Scientist: What is the target, and where on it does the binder sit?

Colleague: It is a TfoX/Sxy family DNA transformation protein from Vibrio, possibly just one domain of it. Proteins of this family are known for regulating natural competence, the uptake of DNA from outside the cell.
Target sequence: MKIQSNVNGEYLHSFVLTDEMTTKSVFGSTGVFWRGAMFAIIGEDKLFLKGGGWLDEWFSEFNCKRFVLKKKNSTSTVNYFDITQLAINHHSYVEAMVYSSRHLATRHYDYSHSAESRRLRELANMNISLERMLKKSGIYSVKELYSLGAERAFTKVKAKYYGQATDVKCLLKIYGAIHGCHWQLIQQPKIEQLLKNVDELERAEH
The site is mostly helical surface. It is rich in aromatic residues (Trp54, Trp58, Tyr93, Tyr99 and His103), with Ala96, Ser100 and Leu104 among them, Ser92 in a loop, and charge from Glu57, Glu95 and Arg107.

Scientist: The binder is a nanobody, numbered straight along its chain rather than by an antibody scheme.
Starting binder: EVQLVESGGGVVQPGGSLRLSCVASRITVSEVVMAWYRQTPGNQRDWLATIFPDGALFYADSVKGRFTVSRDNAKNTVYLQMNSLRPEDTALYYCRDKDNDYWGQGTLVTVSS
How should I take the structures and outcomes we discuss?

Colleague: As computed, all of them: no structure or binding result here was measured in a laboratory.

Scientist: The starting design is the first reference, then. Take D99I, in CDR3. The binder's Asp99 hydrogen-bonds to target His103, packs against it, and forms a salt bridge with target Arg107. Is the D99I design better, worse, or the same as the reference for predicted binding?

Colleague: Better, by the prediction, so D99I is carried forward as the new reference. Ile99 keeps only packing against Arg107, while the binder's Val33 gains contact with target Trp54. The contacts don't fully explain a gain that costs a salt bridge; perhaps an apolar side chain simply suits this largely aromatic surface better.

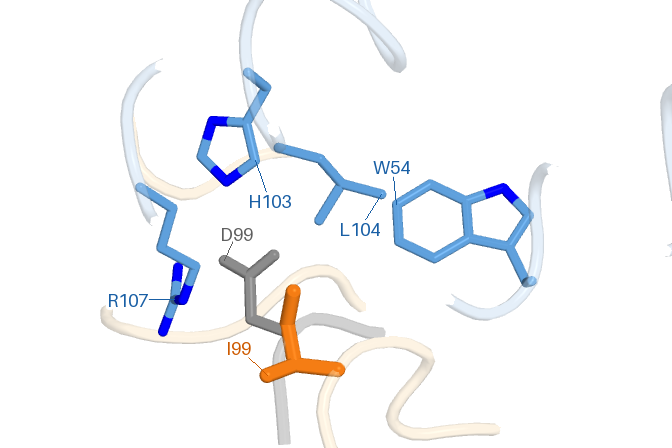
Close-up of D99I, with the old side chain in gray, the new one in orange, and target residues Trp54, His103, Leu104 and Arg107 in blue. In every panel, a dashed line is a polar contact in that particular model; some don't hold up in repeat predictions, and the text doesn't count them.

Scientist: Next is A56L, in CDR2. Ala56 is a small residue resting on target Tyr99. Is it true that this substitution would leave predicted binding unaffected?

Colleague: No, predicted binding drops, and by a lot. The reference stays. The model finds no reliable placement for the Leu56 design, so there are no new contacts to read. A likely reason is size: leucine is much bulkier than alanine where the binder already lies against Tyr99.

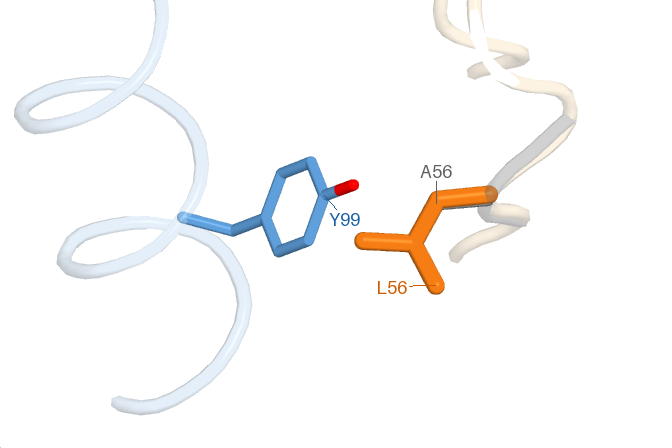
Close-up of A56L, laid onto the earlier design's pose, with target Tyr99.

Scientist: How does F52L alter the way the binder is predicted to recognise the target? Phe52, also in CDR2, packs against target Tyr99, Ser100 and His103.

Colleague: Predicted recognition worsens greatly, and the reference is unchanged. No dependable pose emerges with Leu52. Leucine is apolar too, but it lacks the aromatic ring, which probably matters between Tyr99 and His103.

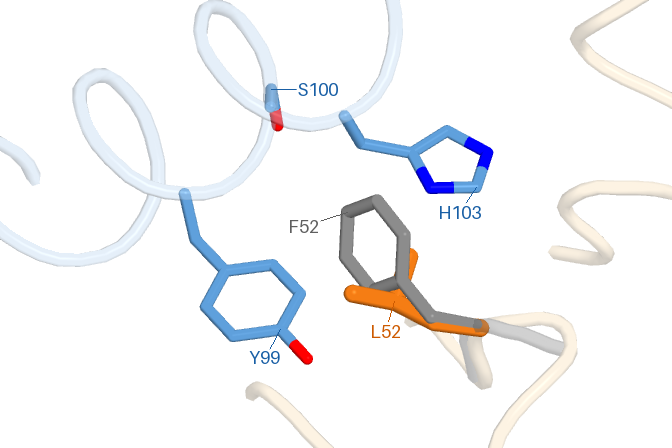
Close-up of F52L, laid onto the earlier design's pose, with target Tyr99, Ser100 and His103.

Scientist: Suppose V33Q were present. Val33, in CDR1, packs against target Trp54 and His103. Would this become a poorer binder in the model?

Colleague: Yes, a far poorer one, as predicted, so Val33 stays in the reference. The modelled complex is too uncertain to assign contacts to Gln33. The probable problem is polarity: glutamine brings an amide to a spot where valine offered a purely apolar surface to Trp54.

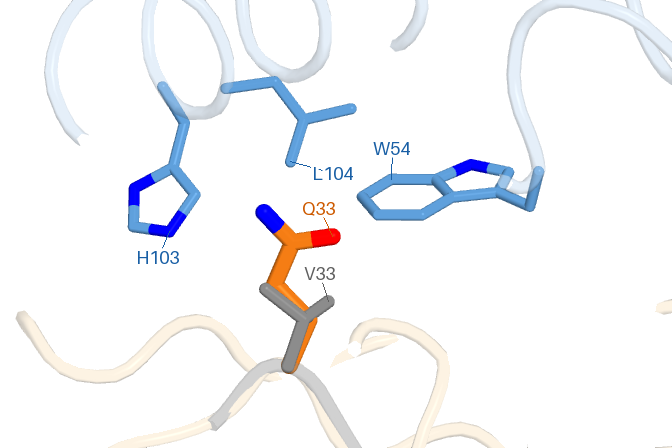
Close-up of V33Q, laid onto the earlier design's pose, with target Trp54, His103 and Leu104.

Scientist: Consider F58L. Phe58, in CDR2, lies against target Glu95, Ala96 and Tyr99. Does the substitution raise, lower, or preserve predicted binding?

Colleague: It lowers it sharply, and the reference keeps Phe58. Again the prediction gives no trustworthy interface. Leucine is smaller and has no ring, so it likely covers less of this patch.

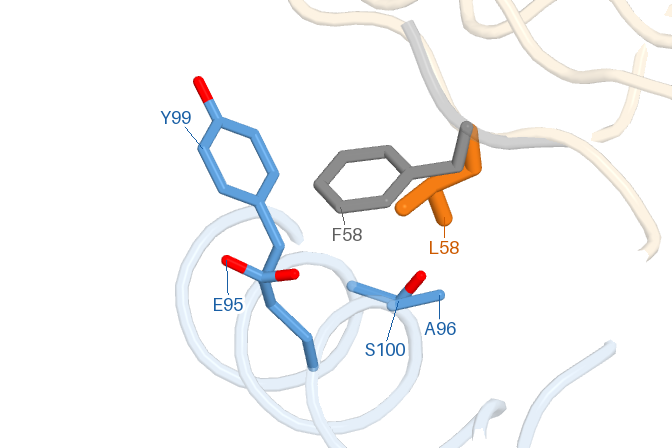
Close-up of F58L, laid onto the earlier design's pose, with target Glu95, Ala96, Tyr99 and Ser100.

Scientist: Back to position 52, with F52P. The residue being replaced is the same phenylalanine, on Tyr99, Ser100 and His103. Is this design predicted to be better, worse, or the same?

Colleague: Much worse in the prediction; the reference holds. Pro52 yields no pose worth interpreting. Like leucine, proline lacks the aromatic ring, and it is smaller still, so much of the packing is probably lost.

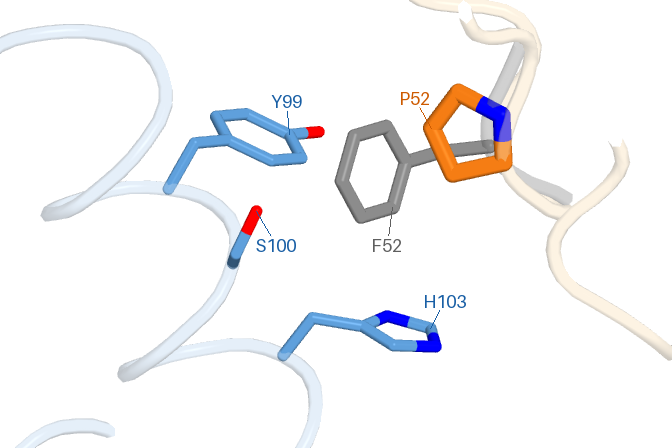
Close-up of F52P, laid onto the earlier design's pose, with target Tyr99, Ser100 and His103.

Scientist: And F58M? Methionine is long, flexible and largely apolar, and would replace the ring on Glu95, Ala96 and Tyr99. Is it true that predicted binding would be unaffected?

Colleague: No, it is expected to fall a long way, and the reference remains as it was. The model does not settle on a binding mode. With leucine also failing here, the inference is that apolar character alone does not replace the flat ring.

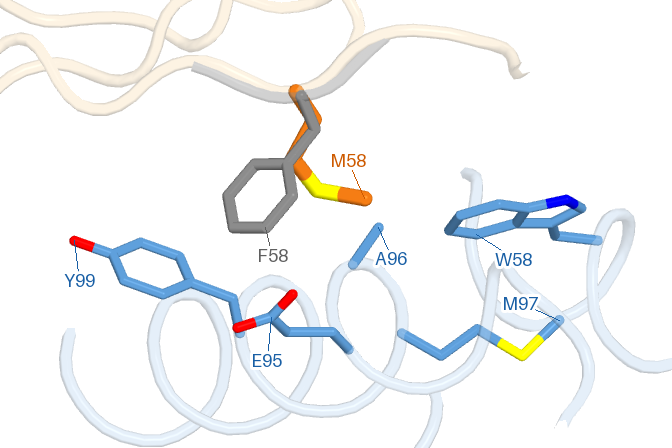
Close-up of F58M, laid onto the earlier design's pose, with target Trp58, Glu95, Ala96, Met97 and Tyr99.

Scientist: F52H keeps a ring at position 52, facing the same Tyr99, Ser100 and His103. How does it alter predicted recognition?

Colleague: Recognition is predicted to worsen greatly, and Phe52 stays. No credible pose comes with His52. Histidine is aromatic, but smaller and more polar than phenylalanine, so a ring by itself seems not to be enough.

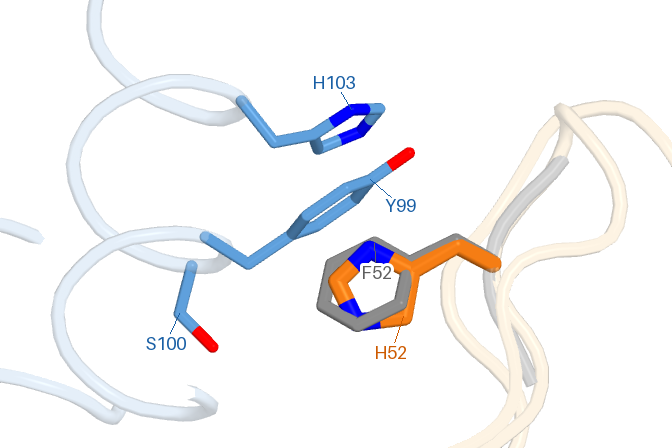
Close-up of F52H, laid onto the earlier design's pose, with target Tyr99, Ser100 and His103.

Scientist: Now suppose D54V were present. Asp54, in CDR2, hydrogen-bonds to target Tyr99. Would the model make this a poorer binder?

Colleague: Yes, a far poorer one by prediction, and the reference is kept. The Val54 complex cannot be placed with any certainty. Valine's side chain cannot hydrogen-bond, so losing that link to Tyr99 is the likely cost.

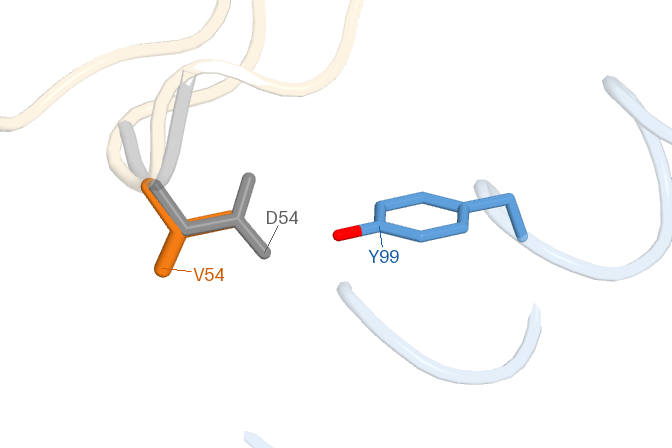
Close-up of D54V, laid onto the earlier design's pose, with target Tyr99.

Scientist: Consider E31Q, in CDR1. Glu31 reaches target Arg107 through a hydrogen bond from its backbone, not its side chain. Does the substitution raise, lower, or preserve predicted binding?

Colleague: It lowers it severely, and Glu31 remains in the reference. No firm pose is returned for Gln31. The contacts don't explain this, since a backbone bond could in principle survive the swap. Losing a negative charge in the neighbourhood of Arg107 may contribute, but that is only a possibility.

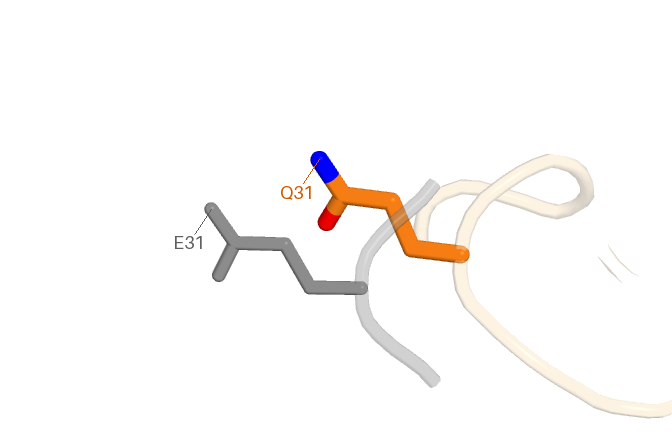
Close-up of E31Q, with no target residue close enough to be drawn.

Scientist: What about D54I, which again replaces the aspartate that hydrogen-bonds to Tyr99? Is it predicted to be better, worse, or the same?

Colleague: Far worse in the model, so the reference does not move. Ile54 leaves the interface unresolved, as Val54 did. The same inference fits both: an apolar side chain cannot supply the hydrogen bond.

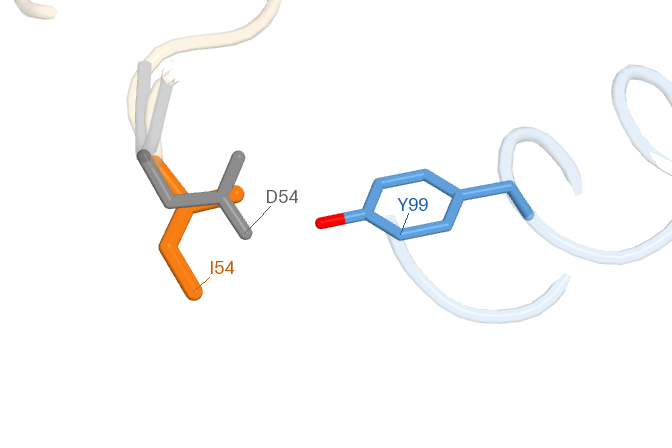
Close-up of D54I, laid onto the earlier design's pose, with target Tyr99.

Scientist: Turning to CDR3, K98L. Lys98 packs against target Trp54. Is it true that this substitution would leave predicted binding unaffected?

Colleague: No, predicted binding rises, and by a large margin. K98L joins D99I in the new reference. Leu98 still packs on Trp54. Elsewhere, the binder's Trp47 adds contacts with target Trp58 and Ala96, and Phe52 now also reaches Trp54. A plausible reason is that leucine meets the tryptophan without a charge that would have to be buried.

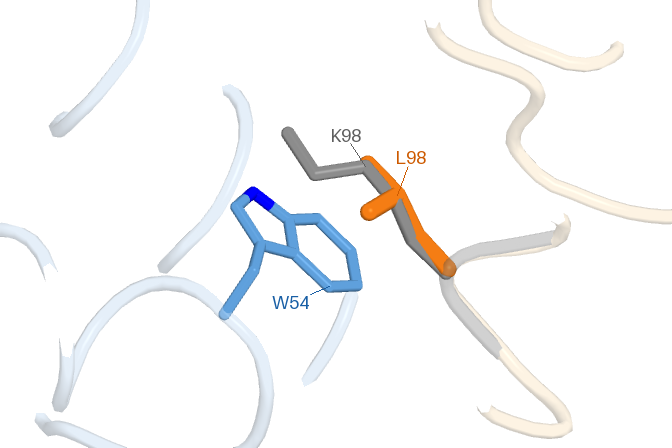
Close-up of K98L, with the old binder laid onto the new pose, and target Trp54.

Scientist: Against that reference, how does V33L alter predicted recognition? Val33 is on Trp54 and His103, and leucine is just a slightly larger apolar residue.

Colleague: Recognition is predicted to worsen, though less drastically than with V33Q, and Val33 is retained. Leu33 still packs on Trp54 and His103. What disappears is around it: Phe52 and Ile99 no longer touch Trp54, and Asp54 no longer packs on Tyr99. The extra bulk probably disturbs its neighbours.

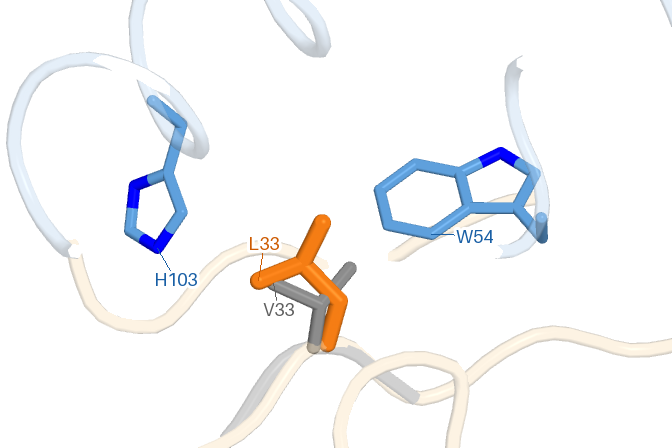
Close-up of V33L, with target Trp54 and His103.

Scientist: Suppose L98F were present, putting a ring where Leu98 packs on Trp54. Would this be a poorer binder in the prediction?

Colleague: Yes, a far poorer one, as modelled, so Leu98 stays. The pose is too uncertain to say what Phe98 touches. Both residues are apolar, so size is the likelier issue: the larger ring may not fit here.

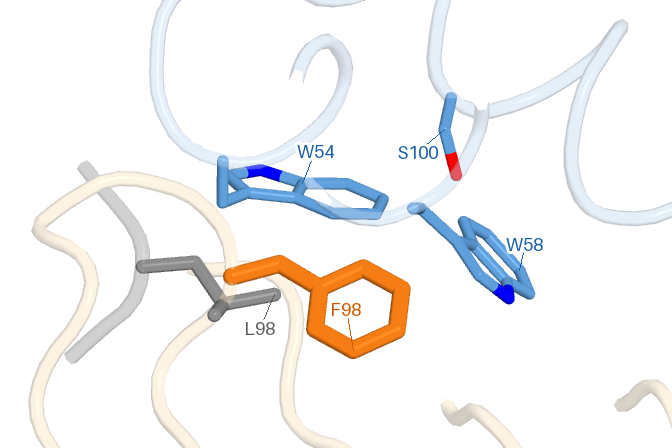
Close-up of L98F, with target Trp54, Trp58 and Ser100.

Scientist: Consider F58M again, now in the reference carrying D99I and K98L. Phe58 still packs on Glu95, Ala96 and Tyr99. Does it raise, lower, or preserve predicted binding?

Colleague: It lowers it greatly once more, and the reference is unchanged. There is still no reliable pose with Met58. The improved CDR3 does not rescue the loss, which suggests that the need for a ring at 58 holds in both backgrounds.

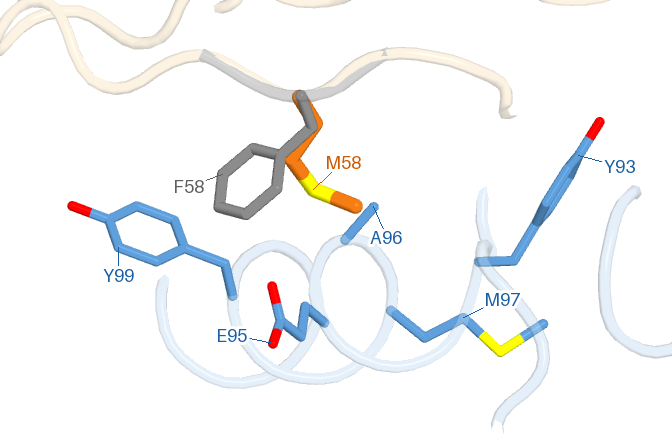
Close-up of F58M, laid onto the earlier design's pose, with target Tyr93, Glu95, Ala96, Met97 and Tyr99.

Scientist: And D54L? In this reference Asp54 both hydrogen-bonds to Tyr99 and packs against it. Is the design predicted to be better, worse, or the same?

Colleague: Far worse, by the prediction, and Asp54 is kept. No clear interface forms with Leu54. As with valine and isoleucine, the likely loss is the polar link to Tyr99.

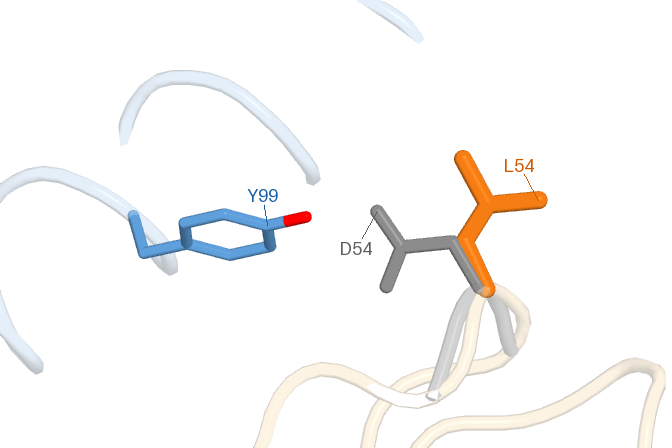
Close-up of D54L, laid onto the earlier design's pose, with target Tyr99.

Scientist: Then F52Q. Phe52 now packs on Trp54, Tyr99, Ser100 and His103. Is it true that predicted binding would be unaffected?

Colleague: No, it is predicted to drop steeply, and the reference stands. Here a pose can be read, but it has shifted. Gln52 packs on Tyr99 and hydrogen-bonds to Ser100, while Glu31 loses its backbone bond to Arg107 and Val33 loses Trp54 and His103. One new hydrogen bond apparently does not repay the lost aromatic packing.

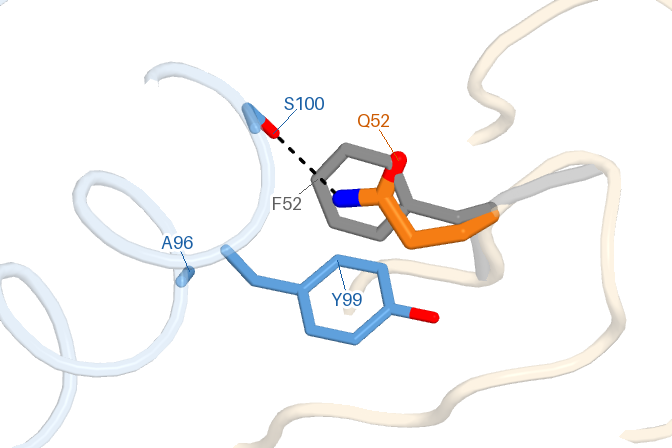
Close-up of F52Q, with the old binder laid onto the new pose, and target Ala96, Tyr99 and Ser100.

Scientist: Which design is the overall best, then?

Colleague: The one carrying D99I and K98L, predicted to bind far better than the starting design.
Best design: EVQLVESGGGVVQPGGSLRLSCVASRITVSEVVMAWYRQTPGNQRDWLATIFPDGALFYADSVKGRFTVSRDNAKNTVYLQMNSLRPEDTALYYCRDLINDYWGQGTLVTVSS

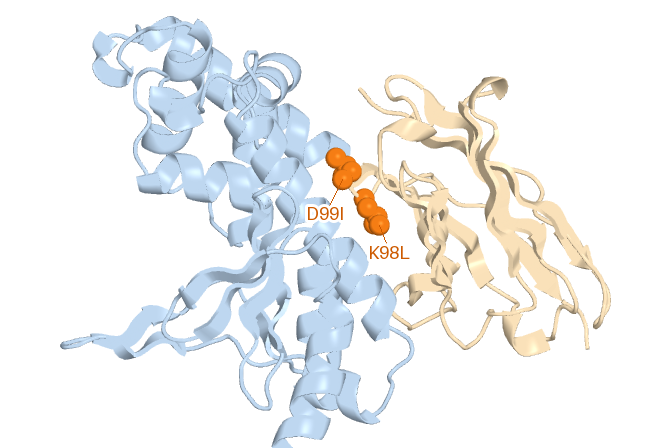
The whole final complex, with the target in pale blue, the binder in pale orange, and the side chains that differ from the start as orange spheres.

Scientist: What does this target want from a binder?

Colleague: The predictions favor an apolar, aromatic core with a few well-placed polar contacts. Positions 52 and 58 should stay phenylalanine: leucine, proline, histidine and glutamine all fail at 52, and leucine and methionine at 58. Position 33 wants a compact apolar residue, since leucine is worse than valine and glutamine far worse. Position 56 should stay small; leucine is the only alternative tried.

At 54, keep the aspartate that hydrogen-bonds to Tyr99, and avoid valine, isoleucine and leucine. Keep Glu31 too, although the reason is unclear. In CDR3, leucine at 98 suits Trp54 better than lysine or phenylalanine, and isoleucine at 99 is favored over aspartate, though why is less certain. Trp47, Pro53, Asp61 and Arg96 also touch the target in the final model, but no substitution tests them, so their importance remains open.